Researcher: The site is a mostly helical patch where acidic and basic side chains lie among leucine, isoleucine and proline, so an antibody has to accommodate charge and nonpolar surface side by side. The target is a stress-response A/B barrel domain-containing protein from Nautiliaceae.

Its sequence is: MIKHVVIFKTQKNAPLNEFKKRIEDLKIYIKEIKSIEVGIDIRFDKNPSDFCVITKVENIKDLEIYATHPKHLEVIEFIKPYIKERCVVDYEK

The starting Fv, numbered sequentially along each chain, is: VH: EVQLVESGGGLVQPKGSLKLSCAASGFTFSKYFMNWVRQAPGKGLEWVARISAGSSDPATYYADSVKDRFTISRDDSQSMLYLQMNNLKTEDTAMYYCVRAEARYDGYYLIGYFDYWGQGTLVTVSA VL: DIQMTQSTSSLSASLGDRVTISCRASQDISNNLNWYQQKPDGTVKVLIYYADKLQSGVPSRFSGSGSGTDYSLTISNLEQEDIATYFCQQYYTFPFTFGGGTKLEIK

Backbone model:
């Protein structure tokens, strides 16, 4: 199993709840997704990020299928104008 | 060999309707975002509409100038793209291109561009 | 909407010349800038994508540069087949808008 974790900083006007809905809905279209979750920051610590995406897939091949899937690309196109920073870690579990 | 062949253009009166078709071959049609781009005589290029891929209910997007009058659709089993044009206006007169979008994400860049264009079909809206 | 401006609408040059076509976006588009060639017969193809990446099968005499709001297409060693209109286009956000085009003629 692989966890794909992405953390985003966004512009202030980013519609984070709509991002959450569209990203989590990817599970409907992409069977390789074992689980997907969007977390929106609630603590507002110093220098916080705004939201994260945690995606679980079986292996690296399935991560590539997820990453190149047309529904995933559509979501990335929607969020792209609002994103300031992106950090990622992929790890085995 | 990727091929995109448009048809259905012609002469139509204002407030009329017309349906454009695009036959696609040489690639897995269902995996690609598809677009219509138009060019009025002697003018530049204008993006008209996009239909996404990867589902039976793909997202659609329209330029404001055609919103609520035009409907983009696709039939993945026949590899066909369509544009239903209703309530046509003289400013809709243009060559209409069927266009494939290449899109990919390499972890750093989201890259998108129109990699294959058909030859176009001419729509003339004239009283 | 992001406006794309090609300030030069027509350009005349000689065979073998080096020409540069400019394109300006009304806001930062983070290199999401493509260049298209439209031949006189209406045929359209992509030359450059993501500001500076050369499409497969396009001659290396075509190159792209720029960032932020300011982008350029350069054609070195101009050939007869390069007679065309060149359009820039942003792929940053909907609607995907084009520049007005720059018509290149060989004198």
């Amino acid at each position: 199993m692989i966890k794909h974790v992405v953390i985003f900083k966004t512009q202030k006007n980013a519609p984070l709840n709509e991002f959450k809905k569209r990203i989590e809905d990817l599970k409907i279209y992409i069977k390789e997704i074992k689980s997907i979750e969007v977390g929106i920051d609630i603590r507002f610590d110093k220098n916080p990020s705004d939201f994260c995406v945690i995606t679980k897939v079986e292996n690296i091949k399935d991560l590539e299928i997820y990453a190149t899937h047309p529904k995933h690309l559509e979501v990335i196109e929607f969020i792209k104008p609002y994103i300031k920073e992106r950090c990622v870690v992929d790890y085995e579990k | 060999e990727v091929q995109l062949v448009e048809s259905g253009g012609g002469l139509v009166q204002p407030k009329g309707s017309l349906k454009l078709s695009c036959a696609a071959s040489g690639f897995t049609f269902s995996k690609y975002f598809m677009n219509w781009v138009r060019q009025a005589p002697g003018k530049g290029l204008e993006w008209v509409a996009r239909i996404s891929a990867g589902s039976s209910d793909p997202a659609t997007y329209y330029a404001d100038s055609v919103k609520d009058r035009f409907t983009i659709s696709r039939d993945d089993s026949q590899s066909m793209l369509y544009l239903q044009m209703n309530n046509l206006k003289t400013e809709d007169t243009a060559m209409y291109y069927c266009v494939r979008a290449e899109a990919r994400y390499d972890g750093y860049y989201l890259i998108g561009y129109f990699d294959y264009w058909g030859q176009g079909t001419l729509v003339t809206v004239s009283a | 909407d992001i406006q794309m401006t090609q300030s030069t609408s027509s350009l005349s040059a000689s065979l073998g010349d080096r020409v540069t076509i400019s394109c300006r976006a009304s806001q930062d588009i983070s290199n999401n800038l493509n260049w298209y060639q439209q031949k006189p017969d209406g045929t359209v193809k992509v030359l450059i994508y993501y500001a500076d990446k050369l499409q497969s099968g396009v001659p290396s005499r075509f190159s792209g540069s720029g960032s932020g709001t300011d982008y350029s297409l350069t054609i070195s060693n101009l050939e007869q087949e390069d007679i065309a209109t060149y359009f820039c286009q942003q792929y940053y956000t909907f609607p995907f808008t084009f520049g007005g085009g720059t018509k290149l003629e060989i004198k």

How does it sit?

Modeller: All structures and outcomes here come from computational prediction, and real binding may differ. Heavy F33 lies across target P70, L73, E74 and E77. Heavy R50 forms a salt bridge with E77, and heavy S52 and Y61 hydrogen-bond to E74. CDR-H3 reaches I76, E77, K80 and R86, while the light chain meets E77, K80 and P81.

Researcher: What does heavy G107->W do in CDR-H3?

Modeller: It scores below the starting design, which remains the baseline. The glycine backbone hydrogen-bonds to target R86, whereas the tryptophan candidate cannot be placed reliably on the target. The loop may depend on glycine's small size or backbone freedom here.

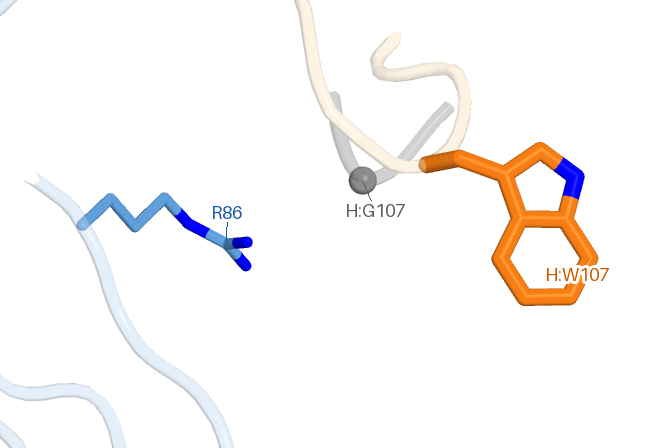
Heavy G107->W beside target R86, with the old side chain in gray, the new one in orange and target residues in blue. Each close-up shows one of several predicted models, with close polar atoms joined by dashes; the text counts only contacts that most of the models share.

Researcher: And heavy S52->G, in CDR-H2?

Modeller: That is predicted to be neutral, so serine stays. Its hydrogen bond to target E74 gives way to a faint contact, and heavy Y61 also loses its bond to E74. The backbone of heavy A53 picks one up, which may compensate.

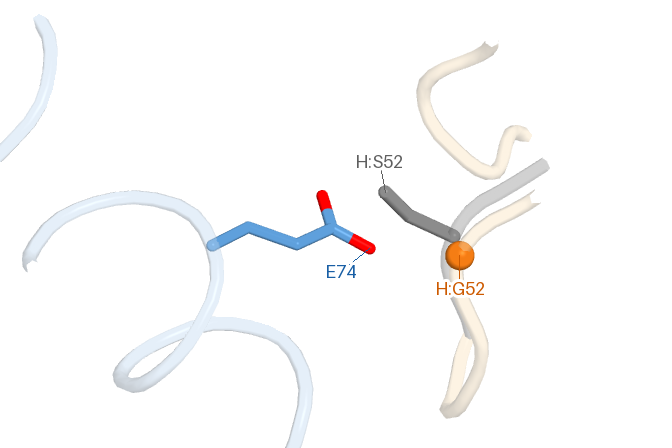
Heavy S52->G with target E74.

Researcher: How does light Y91->L fare in CDR-L3?

Modeller: It is a predicted loss and is set aside. The tyrosine hydrogen-bonds to target E77 and, through its backbone, to K80. Leucine has neither the ring nor the hydroxyl, and this candidate's binding mode is too uncertain to show which matters.

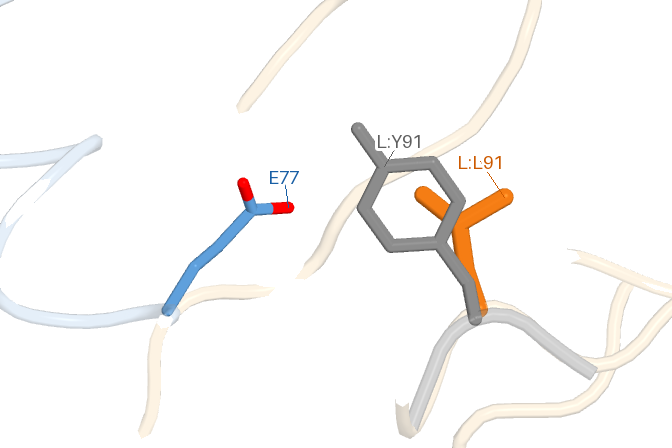
Light Y91->L with target E77.

Researcher: What about heavy G112->N, in CDR-H3?

Modeller: This candidate scores above the baseline and replaces it. Glycine has no consistent target contact, and asparagine only grazes target E77. Heavy Y105 gains contact with K80 but loses its hydrogen bond to R86, heavy Y61 loses its bond to E74, and heavy L110 leaves I76. These contacts do not explain the gain, though a small polar side chain might help shape the loop.

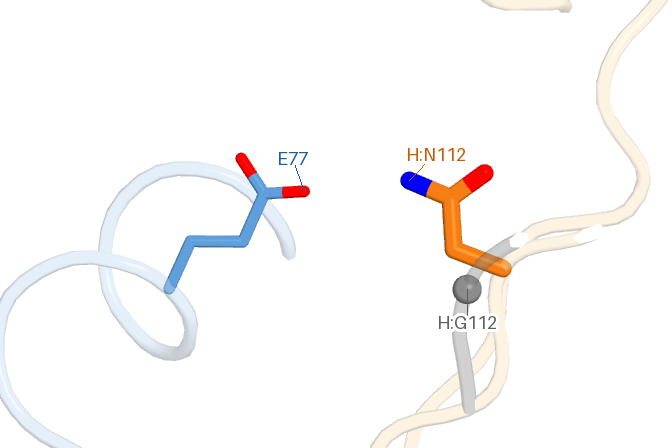
Heavy G112->N with target E77.

Researcher: Suppose we make heavy G54->Y in CDR-H2.

Modeller: The predicted loss is large, and glycine is kept. It skims target Y29, H69, P70 and K71, and with tyrosine no dependable arrangement of the complex emerges. The loop probably passes too close to the target to house a ring.

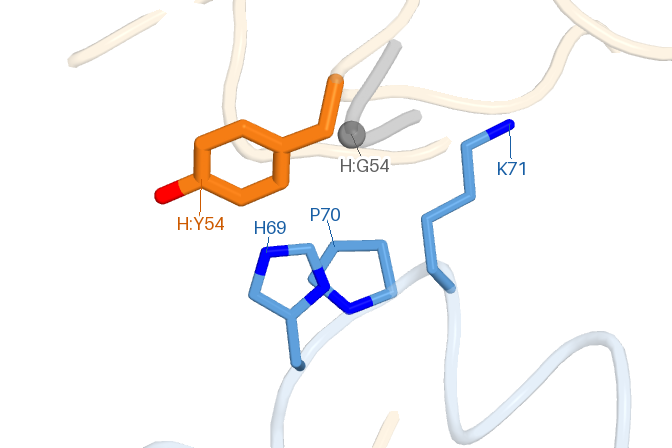
Heavy G54->Y with target H69, P70 and K71.

Researcher: What happens with light Y92->W, in CDR-L3?

Modeller: It is predicted to be beneficial, and joins heavy N112 in the baseline. By this stage the tyrosine only brushes target P81, while tryptophan rests against it. Proline rings pair well with aromatic faces, and the broader indole plausibly covers this one better. Heavy Y105 gives up its contact with K80.

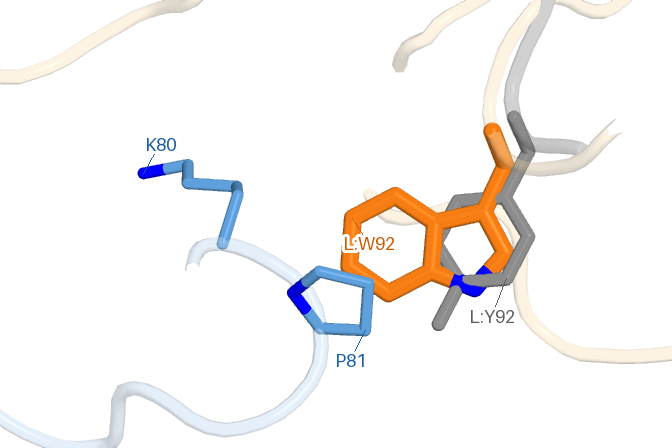
Light Y92->W with target K80 and P81.

Researcher: Does light L33->I, in CDR-L1, change anything?

Modeller: It scores about level with the baseline, which keeps leucine. Neither residue has a lasting contact with the target, and exchanging similar hydrophobic side chains probably leaves the loop much as it is.

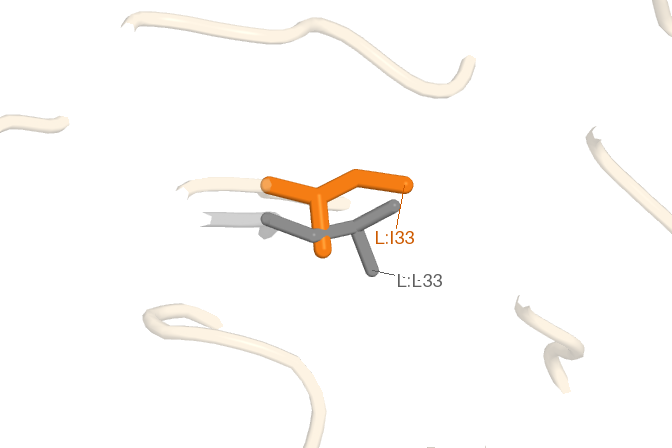
Light L33->I, with no target residue near enough to be drawn.

Researcher: How about light F94->R, in CDR-L3?

Modeller: The candidate is inferior by the score, so phenylalanine stays. Arginine turns a slight contact with target E77 into a salt bridge, but heavy F33 loses L73 and heavy S55 loses K71. Heavy R50 already pairs with E77, so another positive charge may add too little to repay its burial and the lost packing.

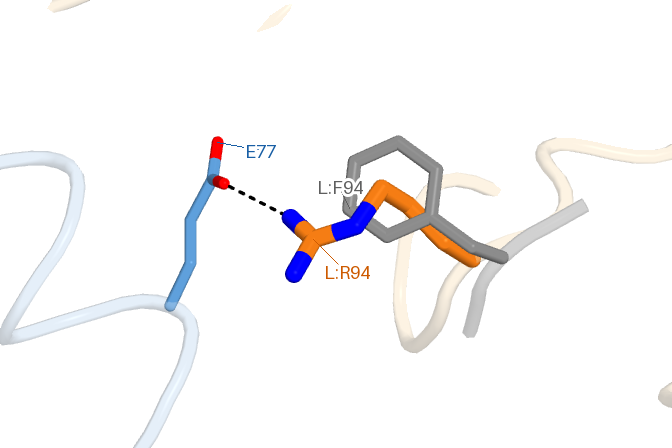
Light F94->R with target E77.

Researcher: Back at light 92, what does W92->L give?

Modeller: A predicted loss, leaving tryptophan in place. The indole lies against target P81, whereas leucine makes no sustained target contact. Together with the tyrosine result, this suggests that reach and a broad flat face count for more than hydrophobicity alone.

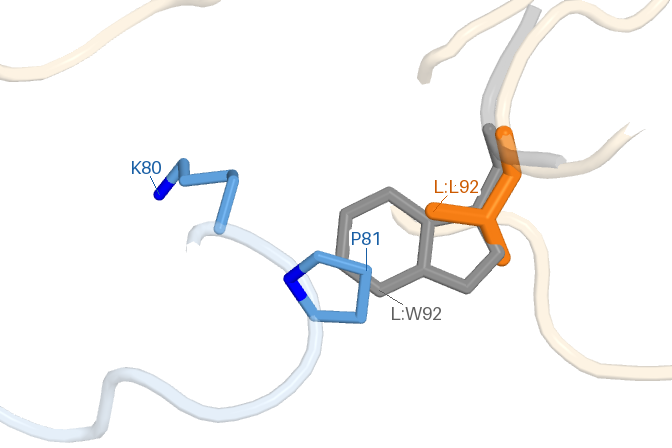
Light W92->L with target K80 and P81.

Researcher: And heavy G107->M?

Modeller: It scores below the baseline and is dropped. The backbone hydrogen bond to target R86 survives and heavy Y105 gains contact with R86, while heavy S55 loses K71. Methionine thus adds no target contact of its own. Since tryptophan also loses, I infer that this part of the loop prefers to go without a sizeable side chain.

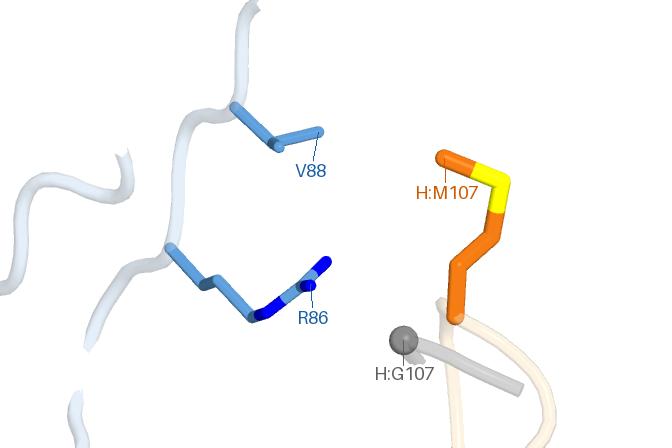
Heavy G107->M with target R86 and V88.

Researcher: What is the effect of heavy F33->L in CDR-H1?

Modeller: It is predicted to be strongly deleterious, so the baseline stands. Phenylalanine covers target P70 and L73, and the leucine candidate has no trustworthy placement. The ring likely supplies a wide nonpolar surface against the helix that a shorter, branched side chain cannot match.

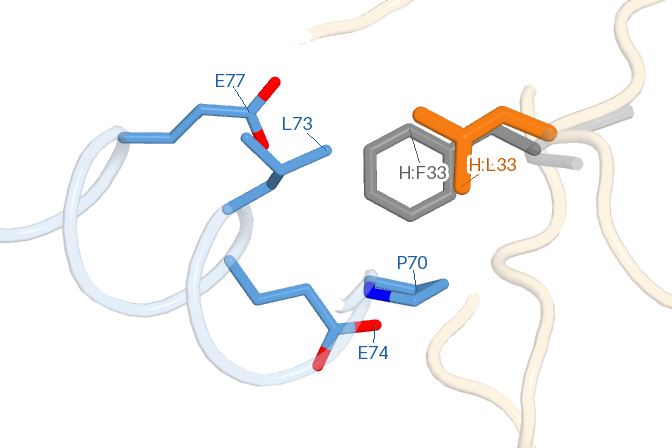
Heavy F33->L with target P70, L73, E74 and E77.

Researcher: What about heavy G54->I?

Modeller: That is inferior by the score, and glycine again remains. Isoleucine makes a firmer contact with target P70 than glycine does, but neighbouring heavy S55 loses both Y29 and K71. As with tyrosine, added bulk seems to interfere with the loop's close approach, although the penalty is smaller.

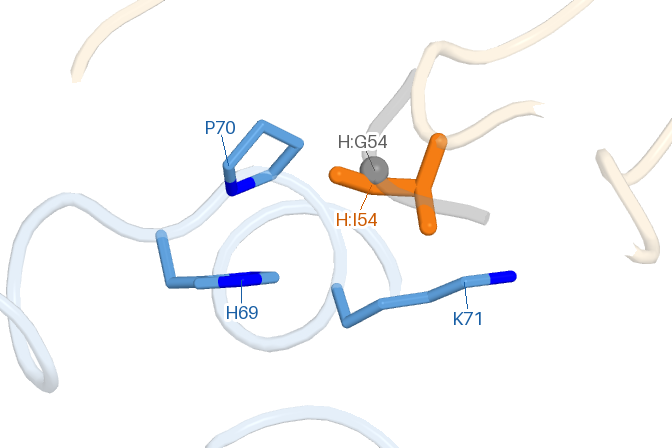
Heavy G54->I with target H69, P70 and K71.

Researcher: How does heavy L110->F do in CDR-H3?

Modeller: It brings a predicted gain and is carried forward with heavy N112 and light W92. Leucine in the baseline lies against target E77, while phenylalanine spans L73, I76, E77 and K80. The ring appears to fit a shelf formed by the hydrophobic residues and the carbon stems of the charged ones. Light W92 also gains a backbone hydrogen bond to K80 and light F94 settles against E77, though heavy F33 loses L73.

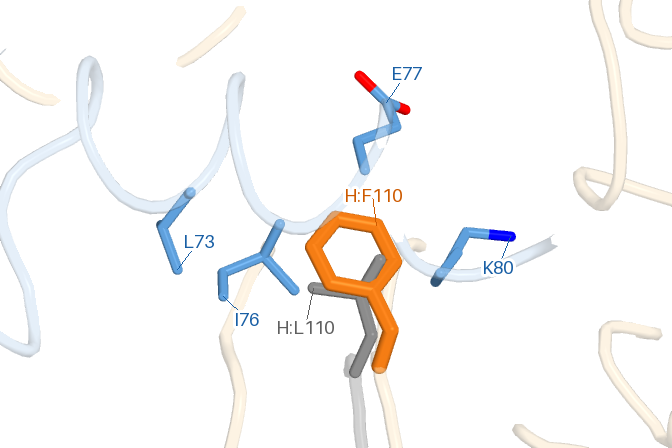
Heavy L110->F with target L73, I76, E77 and K80.

Researcher: And heavy Y113->K, in the same loop?

Modeller: The prediction is neutral, and the baseline keeps tyrosine. Neither side chain engages the target consistently, which may be why so large a change in chemistry is tolerated.

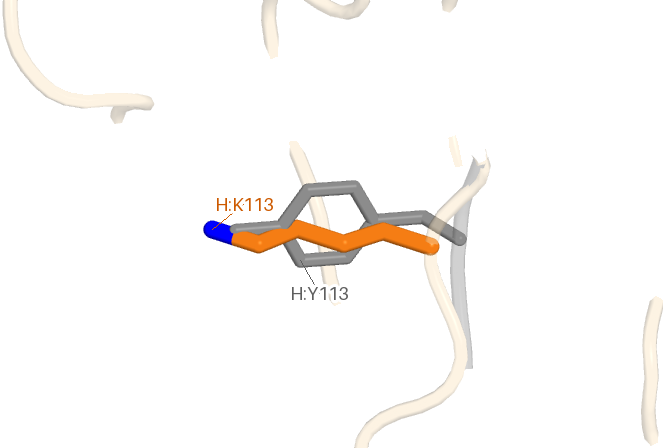
Heavy Y113->K, with no target residue within drawing range.

Researcher: What follows from heavy R50->T in CDR-H2?

Modeller: It scores far below the baseline and is discarded. Arginine forms the salt bridge to target E77, and with threonine the predicted docking becomes unreliable. Threonine is short and uncharged, so it probably leaves that carboxylate poorly partnered within the interface.

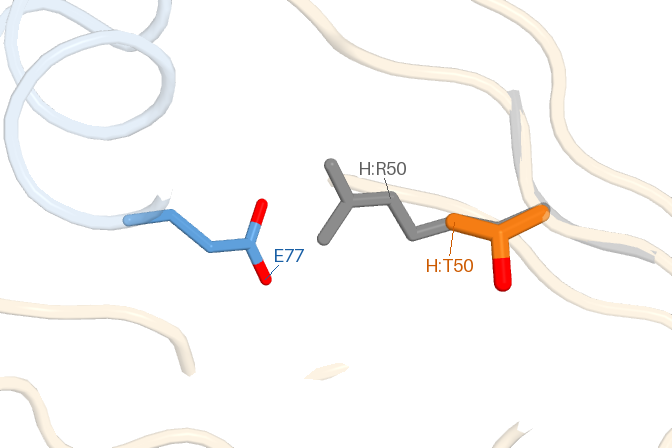
Heavy R50->T laid onto the earlier design's pose, with target E77.

Researcher: What does heavy N112->K do?

Modeller: It produces a large predicted loss, so asparagine stays. Lysine forms a salt bridge with target E77, which asparagine scarcely reaches, so the contacts alone do not account for the result. A long, charged side chain may be costly to accommodate where a compact, neutral one fits. As at light 94, an extra bridge to E77 comes with a lower score.

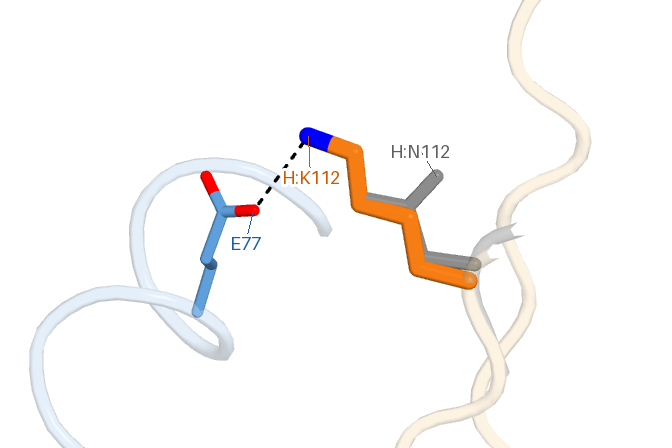
Heavy N112->K with target E77.

Researcher: How does light Y91->F compare?

Modeller: It is predicted to be deleterious, and tyrosine is retained. The tyrosine now has only a glancing contact with target K80. Phenylalanine gains a backbone hydrogen bond to K80 while light W92 loses its own, and heavy F33 regains L73. That exchange offers no clear cause. Both leucine and phenylalanine lack the hydroxyl, so it may matter, even though its initial bond to E77 is no longer seen.

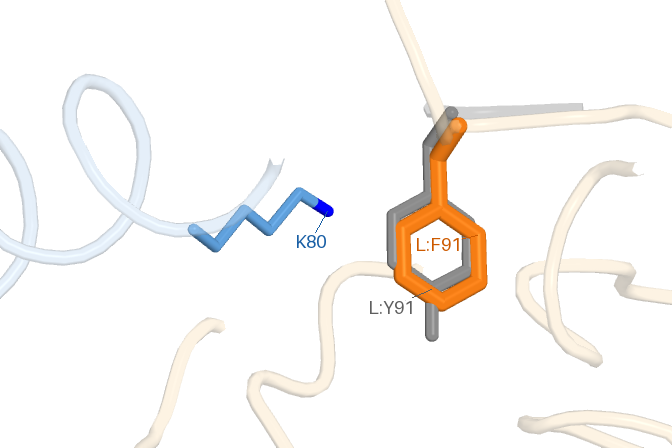
Light Y91->F with target K80.

Researcher: And heavy S52->T?

Modeller: It scores below the baseline and is not adopted. Serine at this point just brushes target E74, whereas threonine both hydrogen-bonds to it and presses against it. The added contacts do not explain a loss. Given that glycine is neutral here, the position may simply have little room for a branched side chain.

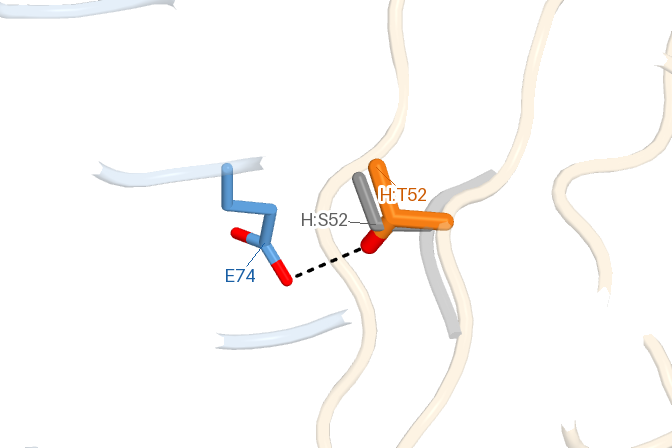
Heavy S52->T with target E74.

Researcher: Which design comes out best overall?

Modeller: The one carrying heavy G112->N, light Y92->W and heavy L110->F. It scores far above the start, although its predicted interface has only moderate confidence.

Its sequence is: VH: EVQLVESGGGLVQPKGSLKLSCAASGFTFSKYFMNWVRQAPGKGLEWVARISAGSSDPATYYADSVKDRFTISRDDSQSMLYLQMNNLKTEDTAMYYCVRAEARYDGYYFINYFDYWGQGTLVTVSA VL: DIQMTQSTSSLSASLGDRVTISCRASQDISNNLNWYQQKPDGTVKVLIYYADKLQSGVPSRFSGSGSGTDYSLTISNLEQEDIATYFCQQYWTFPFTFGGGTKLEIK

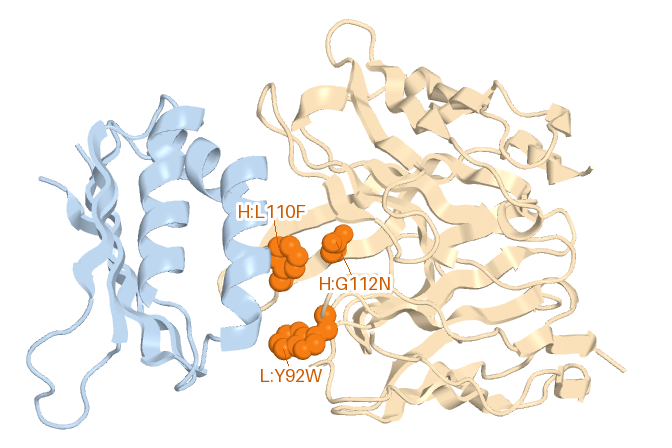
The whole final complex, with the target in pale blue, the binder in pale orange and side chains that differ from the start as orange spheres.

Researcher: What does this target want from a binder?

Modeller: The predictions favor aromatic rings along its helical face: heavy F33 over target P70 and E74, heavy F110 across L73, I76, E77 and K80, and light W92 against K80 and P81. Leucine is inferior by the score at each of these positions. They also favor heavy R50 as the charged partner of target E77, with light F94 alongside and tyrosine kept at light 91. Around this core, heavy Y105 meets target I76 and R86, heavy A53 and S55 reach P70, Y29 and K71, and light N32 hydrogen-bonds to K80.

Elsewhere the predicted preference is for small residues: glycine at heavy 54 and 107, serine or glycine at heavy 52, and neutral asparagine at heavy 112. The changes to avoid, on these predictions, are bulk at those positions, removal of heavy R50, and extra positive charges directed at E77 from light 94 or heavy 112, even when they form a salt bridge.